# Antibody recognition of a TusA family sulfurtransferase

The target is a bacterial sulfurtransferase TusA family protein.

Target sequence: MDLTNINPEQLLNTCGLTCPMPLLKTKKFLKGMKEGQILEIHGNDPGSKNDIPAWGNKNGNEFLGMSDIDDGVTRYFIKKG

Starting antibody Fv, numbered sequentially along each chain: VH: QVQLQQSGAELVRPGTSVKISCKASGYYNTEPFSGWVKQRPGHGLEWIGDITDQSHYGNYNEKFKGKATLTADTSSSTAYMQLSSLTSEDSAVYFCATEWALDVYWGQGTTLTVSS VL: DIQMTQSSSSFSVSLGDRTTITCKASEDALKLVAWFQQKPGNAPRLLISGAKWWSTGVPSRFSGSGSGKDYTLSITSLQTEDVATYYCQQQYVELETFGGGTKLEIK

Predicted starting complex, target first:
């Protein structure tokens, strides 16, 4: 998965929240985005590593990938369908 | 604290249209979100759809596509729902609701009566 | 679509008792389940989101739990102001459907 070619339009920080709240915020934020826009999500909840990818292809959306960065933070990328 | 005020009760004839308003006050957020719920007497809650000011088209329950049209006016902090081609089955209380900071705030409800 | 089933339409309970309201999803809702309280003549009020997280100002005698397809709302030490109809709602996928409601009555 090549995350270096992704240019997200929006960033959502969910650090400090635990399952399922990072996914809930992601879902609600994505509702307000336009088709084709990419949302970058940051979170430090281990349970979200399963939840966000599982949801990310629902409702016409496309989960583009994820990667770990410093301090236990994971980035997730979802394209609005 | 967020408060939602809906327009007043409507008594209308079948086949007409009605537009219900939902005005928000107390927002500290520039991204309002408004969802709409139908409740007929003796029935539960039924989700109609929702809209934000970042979207010109709402997310609709398929049952209400063609029946309901949701719009939002950020400058007046007001959301609208238009119901078209009214029948007696559209007689219900309609609620607007908004989500802010993981809480949900509801309007007081608007009673719609569709009568011959 | 995910259908939400509240198997009991009403309960009769005594003041001070504990009661549990259940909601079953037709598919895994990944804990994105909310609970609402509605008293006659009023709009619904959010009690619980994310299966177990309290909304602002909700008394601690309310608690939520569940995962997968099975979710519960518990009320301990029942008070008179808790007489209401309770609805679950799945928020995982569109359509964000409600359960049919469970009316709580005093014996």

All structures and binding effects described here are computational predictions, with no experimental measurement behind them.

## Candidate 1

Light Lys31, which rests against target Pro20, is mutated to Pro. Light Tyr92, which lies against target Trp55 and Lys58 and hydrogen-bonds to Trp55 through its backbone, is mutated to Glu.

The pair is predicted to impair binding and is dropped. Light Pro31 still meets target Pro20, while light Glu92 forms a salt bridge with target Lys58 but leaves Trp55. An exposed ion pair may poorly replace aromatic packing, although the proline could also contribute.

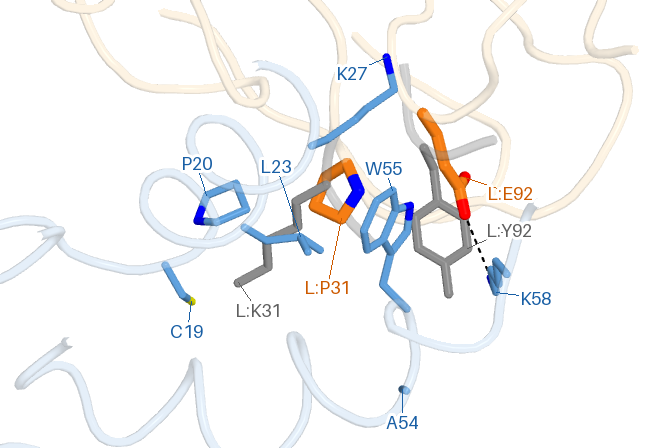
Light Tyr92 to Glu and Lys31 to Pro near target Pro20, Trp55 and Lys58, with old side chains gray, new ones orange and target residues blue. Here and below, any dashes link polar atoms that lie close in one sampled model; the description keeps to bonds found in a majority of the models.

## Candidate 2

The mutation is light Leu30 to Val, in CDR-L1, where the leucine only grazes target Pro20 and Asp51.

Computed binding goes up, making this the running best. Valine brushes the same residues and target Leu23, while heavy Leu102 loses touch with target Met21. These faint contacts hardly explain the gain; a short, β-branched side chain may simply suit the loop.

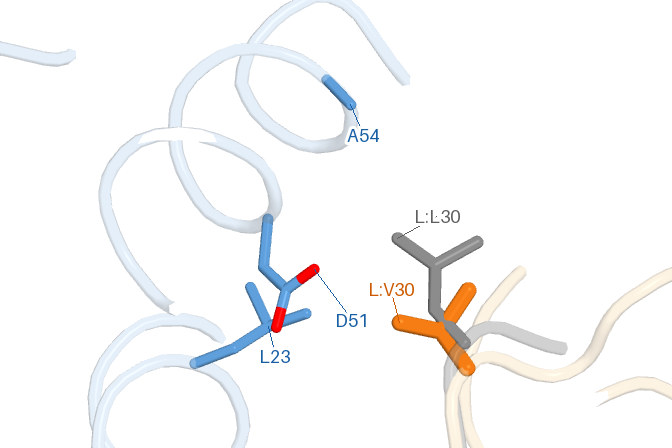
Light Leu30 to Val beside target Leu23, Asp51 and Ala54.

## Candidate 3

Heavy Leu102 to Asn is combined with light Leu32 to Arg. The heavy leucine contacts target Lys25, and the light one nestles among target Pro20, Leu23, Leu24 and Lys27.

Predicted affinity is far lower, and no reliable binding arrangement emerges. Arginine would bring positive charge to a nonpolar patch bordered by lysines, a plausible cause, but the asparagine's share cannot be separated.

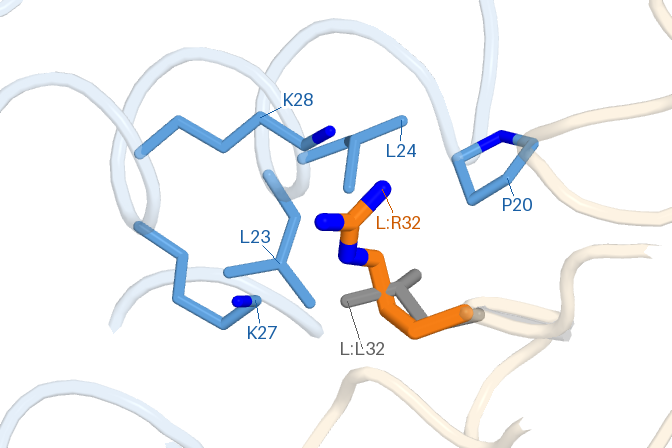
Light Leu32 to Arg, overlaid on the earlier complex, among target Pro20, Leu23, Leu24 and Lys27.

## Candidate 4

Heavy Thr52, at the fringe of target Lys31 and Gly32, changes to Val. Light Tyr92, in contact with target Leu23, Trp55 and Lys58, changes to Phe.

This candidate is a much poorer predicted binder. Valine sits more snugly against target Lys31 and Gly32, and phenylalanine keeps the tyrosine's contacts, so these interactions leave the loss unexplained. Each mutation removes a hydroxyl, and either could matter.

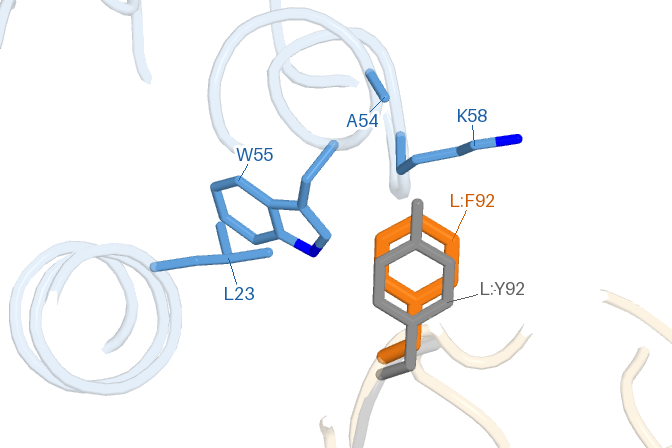
Light Tyr92 to Phe against target Leu23, Trp55 and Lys58.

## Candidate 5

The mutations are light Leu32 to Tyr, at the target patch of Pro20, Leu23 and Leu24, and light Ser49 to Phe, at a framework position that skims target Met21 and Leu24.

Together they are predicted to be deleterious. The tyrosine hydrogen-bonds to target Asp51 and the phenylalanine reaches Pro20, but the antibody shifts. Light Lys31 leaves target Pro20, and light Trp53 leaves target Met21. The added bulk probably forces this rearrangement.

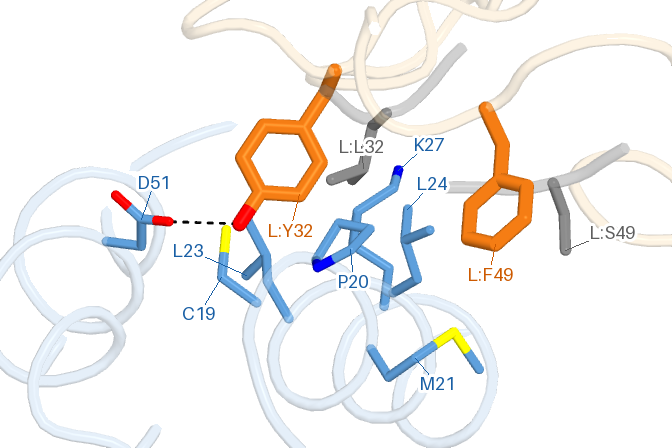
Light Leu32 to Tyr and Ser49 to Phe around target Pro20, Met21, Leu24 and Asp51.

## Candidate 6

Light Tyr92 to Phe now appears alone, altering the CDR-L3 ring that lies against target Leu23, Trp55 and Lys58.

Computed binding goes down. The ring's contacts persist, but light Gln91 loses its backbone hydrogen bond to target Lys27, while light Glu94 gains one to target Asn59. The hydroxyl may help position the loop. The larger loss in candidate 4 suggests that heavy Val52 carries an additional cost.

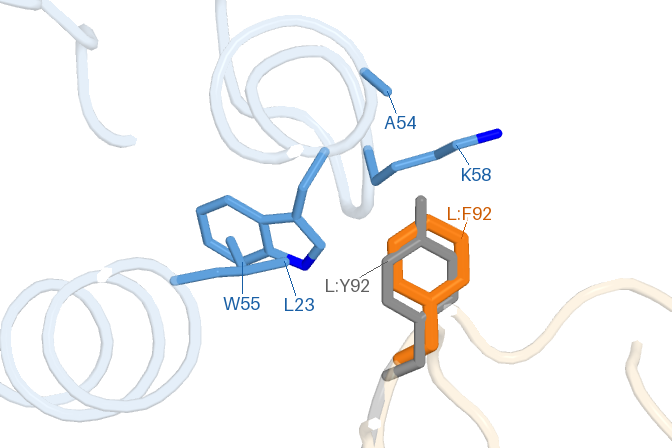
Light Tyr92 to Phe beside target Leu23, Ala54, Trp55 and Lys58.

## Candidate 7

Heavy Thr52 to Tyr enlarges a CDR-H2 residue that makes only glancing contact with target Lys31 and Gly32.

The mutation is predicted to be neutral and is not kept. Tyrosine leans on target Lys31 without evident benefit. This position seems to have room for bulk, so crowding is an unlikely reason for valine's apparent cost.

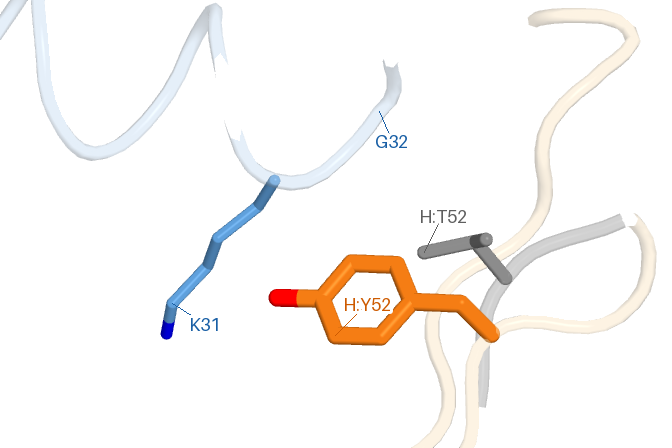
Heavy Thr52 to Tyr next to target Lys31 and Gly32.

## Candidate 8

Light Val30, loosely adjacent to target Pro20, Leu23 and Asp51, is mutated to Thr.

Predicted affinity is about the same, and valine stays. Threonine settles against target Asp51. Because the two residues share a compact, β-branched shape, geometry may count for more here than hydrophobicity.

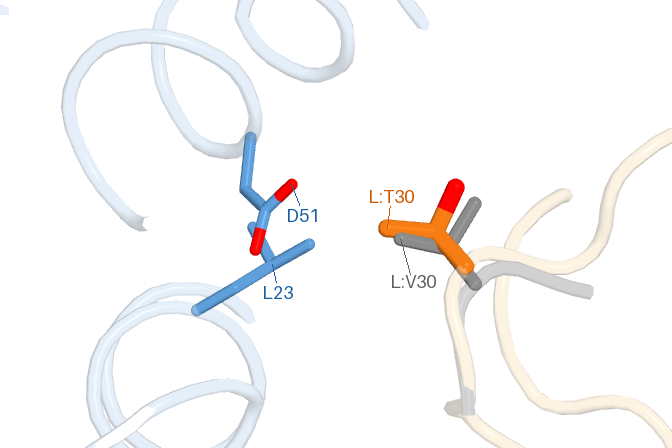
Light Val30 to Thr near target Leu23 and Asp51.

## Candidate 9

Light Leu32 to Val shortens the side chain contacting target Pro20, Leu23, Leu24 and Lys27. Light Ser49 to Gly removes one lying near target Met21 and Leu24.

The combination is predicted to impair binding severely, and the antibody cannot be placed with confidence. Valine may fall short of the nonpolar patch, and glycine may loosen the neighboring backbone, but neither effect is isolated.

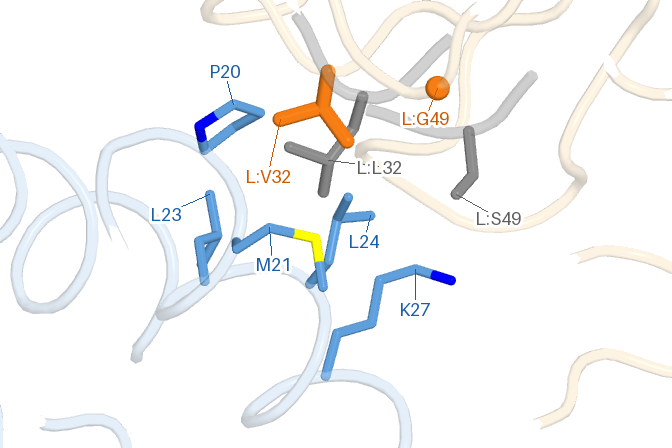
Light Leu32 to Val and Ser49 to Gly, with target Pro20, Met21, Leu23 and Leu24.

## Candidate 10

In CDR-L2, light Trp53 lies against target Met21. The mutation is Trp53 to Leu.

Computed binding is essentially unchanged, so tryptophan remains. Leucine maintains the contact, and heavy Leu102 also reaches target Met21. The flexible methionine apparently accepts an aliphatic partner as readily as an aromatic one.

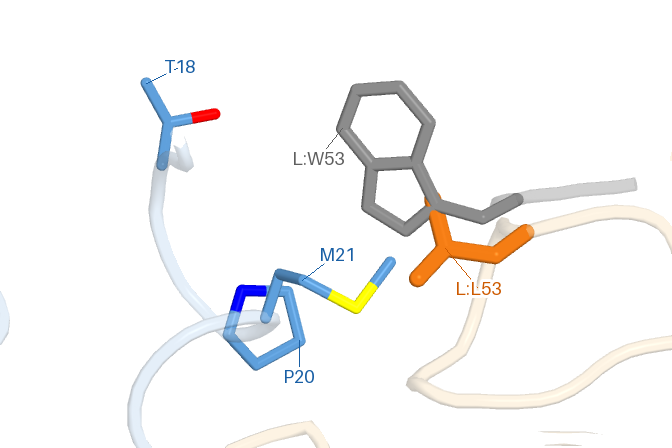
Light Trp53 to Leu near target Thr18, Pro20 and Met21.

## Candidate 11

Heavy Phe33, which rests on target Lys31, is mutated to Tyr. So is light Leu32, on the patch around target Leu23 and Leu24.

Predicted affinity is much lower. Light Tyr32 again hydrogen-bonds to target Asp51, and again the antibody shifts. Heavy Tyr33 contacts target Lys28 instead of Lys31, and heavy Glu99 loses its salt bridge to target Lys28. The recurring shift suggests that tyrosine is too large for light position 32, though it has a companion mutation both times.

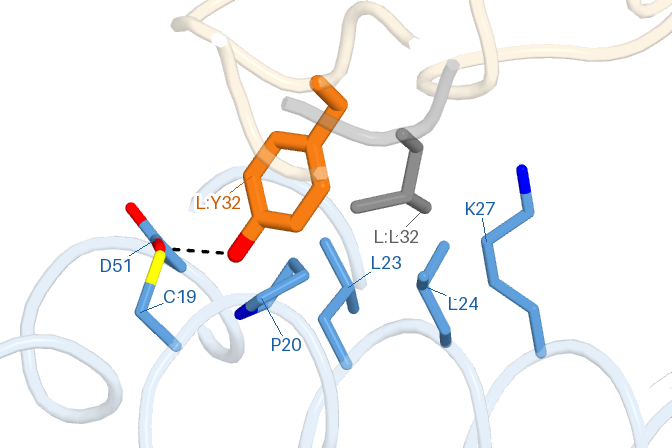
Light Leu32 to Tyr among target Pro20, Leu23, Leu24 and Asp51.

## Candidate 12

Light Tyr92 to Phe, beside target Trp55, is paired with light Glu96 to Asp. The glutamate forms salt bridges with target Lys27 and Lys31.

The pair is predicted to be strongly deleterious, although the ring contacts and salt bridges survive. Since phenylalanine alone costs less, aspartate probably adds to the loss. Its shorter side chain may meet the lysines with poorer geometry.

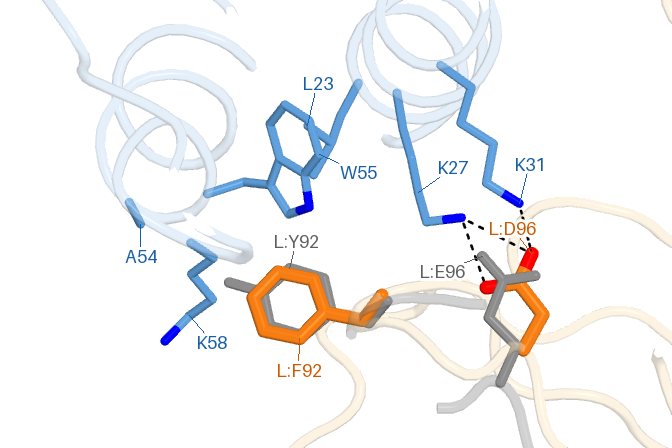
Light Tyr92 to Phe and Glu96 to Asp, with target Lys27, Lys31, Trp55 and Lys58.

## Candidate 13

Heavy Leu102, the CDR-H3 neighbor of target Lys25, changes to Phe. Light Glu96, the partner of target Lys27 and Lys31, changes to Trp.

Computed binding goes down sharply, with no dependable model of the complex. Tryptophan cannot offset the lysines' charge, and either new ring could crowd the interface. Their separate effects are unknown.

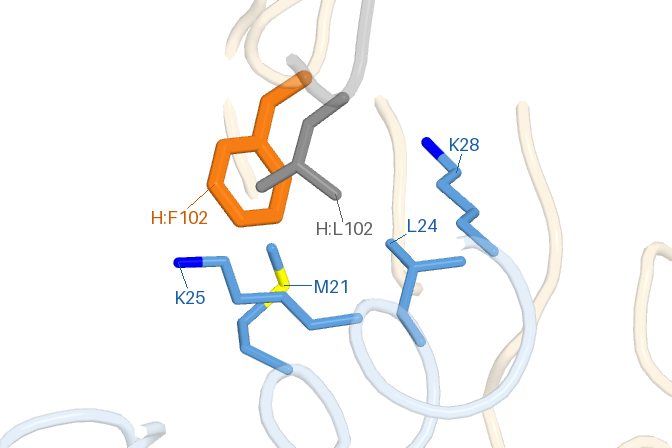
Heavy Leu102 to Phe near target Met21, Leu24, Lys25 and Lys28.

## Candidate 14

Heavy Thr52 to Val, near target Lys31 and Gly32, accompanies light Tyr92 to Asp, which replaces the ring touching target Leu23, Trp55 and Lys58.

The result is a far poorer predicted binder. Valine again moves closer to its target neighbors. Aspartate hydrogen-bonds to target Trp55 and pairs with Lys58, but the ring's packing is gone. As in candidate 1, an ion pair seems inadequate compensation, though valine may account for part of the loss.

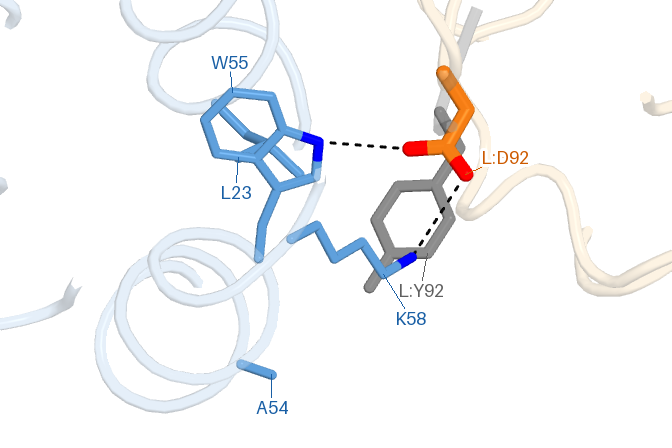
Light Tyr92 to Asp beside target Leu23, Trp55 and Lys58.

## Candidate 15

The sole mutation is light Leu32 to Asp, at the contact with target Pro20, Leu23, Leu24 and Lys27.

Predicted affinity is far lower, and no trustworthy placement of the antibody remains. Here the loss belongs to one position. Despite the nearby lysine, a carboxylate on this nonpolar patch would probably shed water with little in return, while forfeiting leucine's hydrophobic contact.

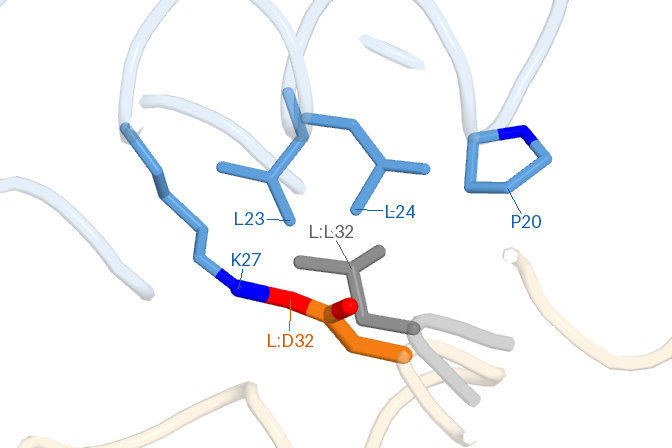
Light Leu32 to Asp among target Pro20, Leu23, Leu24 and Lys27.

## Candidate 16

Light Ala51, which has no persistent target contact, is mutated to Thr. Light Trp53, against target Met21, is mutated to Tyr.

The pair is predicted to improve binding and joins light Val30 in the running best. Tyrosine keeps the methionine contact and adds a hydrogen bond to target Thr18. Heavy Thr52 also gains one to the backbone of target Lys31. The tyrosine's new bond is a plausible cause, although light Thr51, still without steady contact, could help indirectly.

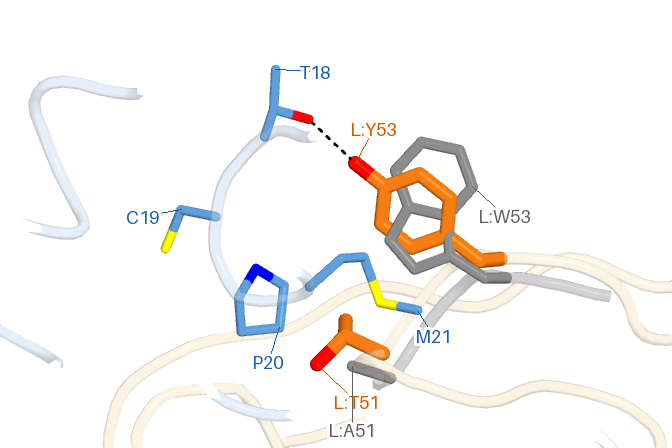
Light Trp53 to Tyr and Ala51 to Thr near target Thr18, Pro20 and Met21.

## Candidate 17

Heavy Tyr57 to Ile alters a CDR-H2 residue with no lasting hold on the target. Light Val93 to Ser alters one that touches target Lys58.

This candidate is a better predicted binder and becomes the running best. Isoleucine meets target Met33 and Lys34, while the new serine only grazes target Lys27. Heavy Ser55 now hydrogen-bonds to the backbone of target Gly32, as heavy Thr52 loses its bond to target Lys31. A better fit along this target loop may explain the gain, but the two mutations are not separated.

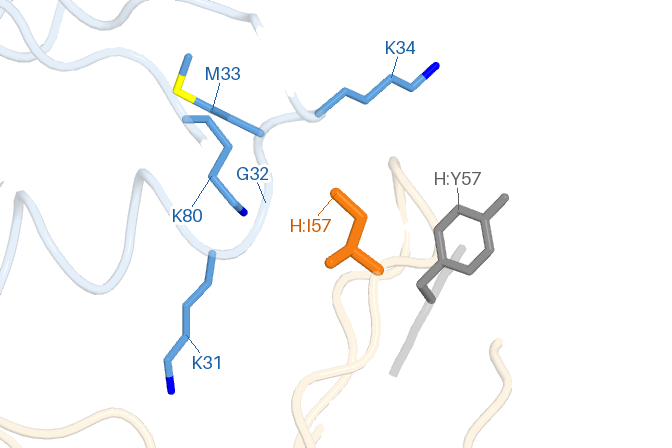
Heavy Tyr57 to Ile near target Gly32, Met33 and Lys34, with the previous antibody overlaid on the new complex.

## Candidate 18

Heavy Ser55, hydrogen-bonded to the backbone of target Gly32, changes to Pro. Light Tyr92, against target Leu23, Trp55 and Lys58, changes to Leu.

Computed binding falls steeply, and both mutations are discarded. Proline touches target Gly32 and Lys34 but cannot donate a hydrogen bond. Leucine only skims target Leu23, Lys27 and Trp55, and heavy Ile57 loses target Lys34. Either mutation, or both, could be responsible.

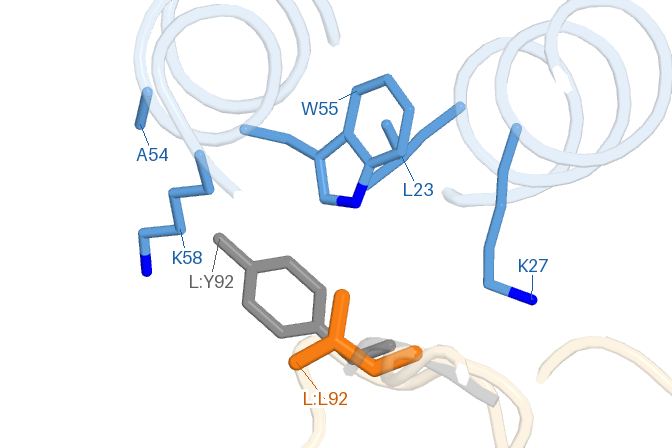
Light Tyr92 to Leu near target Leu23, Lys27, Trp55 and Lys58.

## What the target asks of a binder

Candidate 17 is the best overall, with a confidently modelled interface and much higher predicted affinity than the starting antibody. It carries light Val30, Thr51, Tyr53 and Ser93, and heavy Ile57.

Final sequence: VH: QVQLQQSGAELVRPGTSVKISCKASGYYNTEPFSGWVKQRPGHGLEWIGDITDQSHIGNYNEKFKGKATLTADTSSSTAYMQLSSLTSEDSAVYFCATEWALDVYWGQGTTLTVSS VL: DIQMTQSSSSFSVSLGDRTTITCKASEDAVKLVAWFQQKPGNAPRLLISGTKYWSTGVPSRFSGSGSGKDYTLSITSLQTEDVATYYCQQQYSELETFGGGTKLEIK

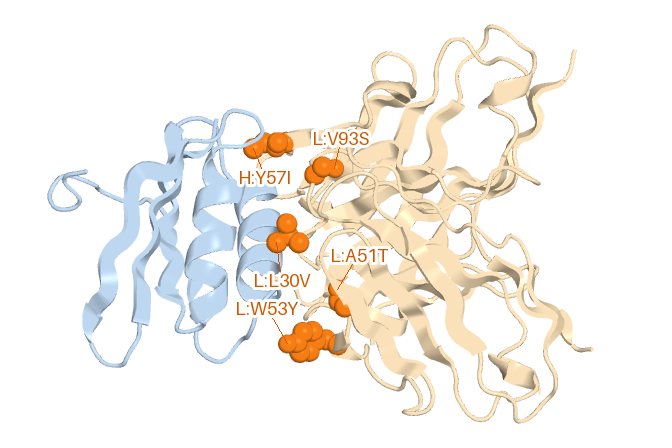
The final complex, with the target pale blue, the antibody pale orange and side chains that differ from the start as orange spheres.

The predictions favor leucine at light position 32, covering target Pro20, Leu23 and Leu24, and tyrosine at light position 92, against target Leu23, Trp55 and Lys58. Every candidate altering either residue is a poorer predicted binder.

The target's lysines call for acidic partners with enough reach. Light Glu96 pairs with target Lys27 and Lys31, heavy Asp50 with target Lys31, and heavy Glu99 with target Lys28. Heavy Phe33 adds nonpolar contact with target Lys31.

At the edges, the predictions favor a small β-branched residue at light position 30 and a hydrophobic partner for target Met21 at light position 53, where tyrosine also reaches target Thr18. Heavy Ser55 and Ile57 engage the target loop from Gly32 to Lys34. Support for light Tyr53 and heavy Ile57 comes from paired mutations.

The changes to avoid, on these predictions, are placing charge or extra bulk on the nonpolar patch, shortening or replacing light Glu96, and trading the ring of light Tyr92 for a salt bridge.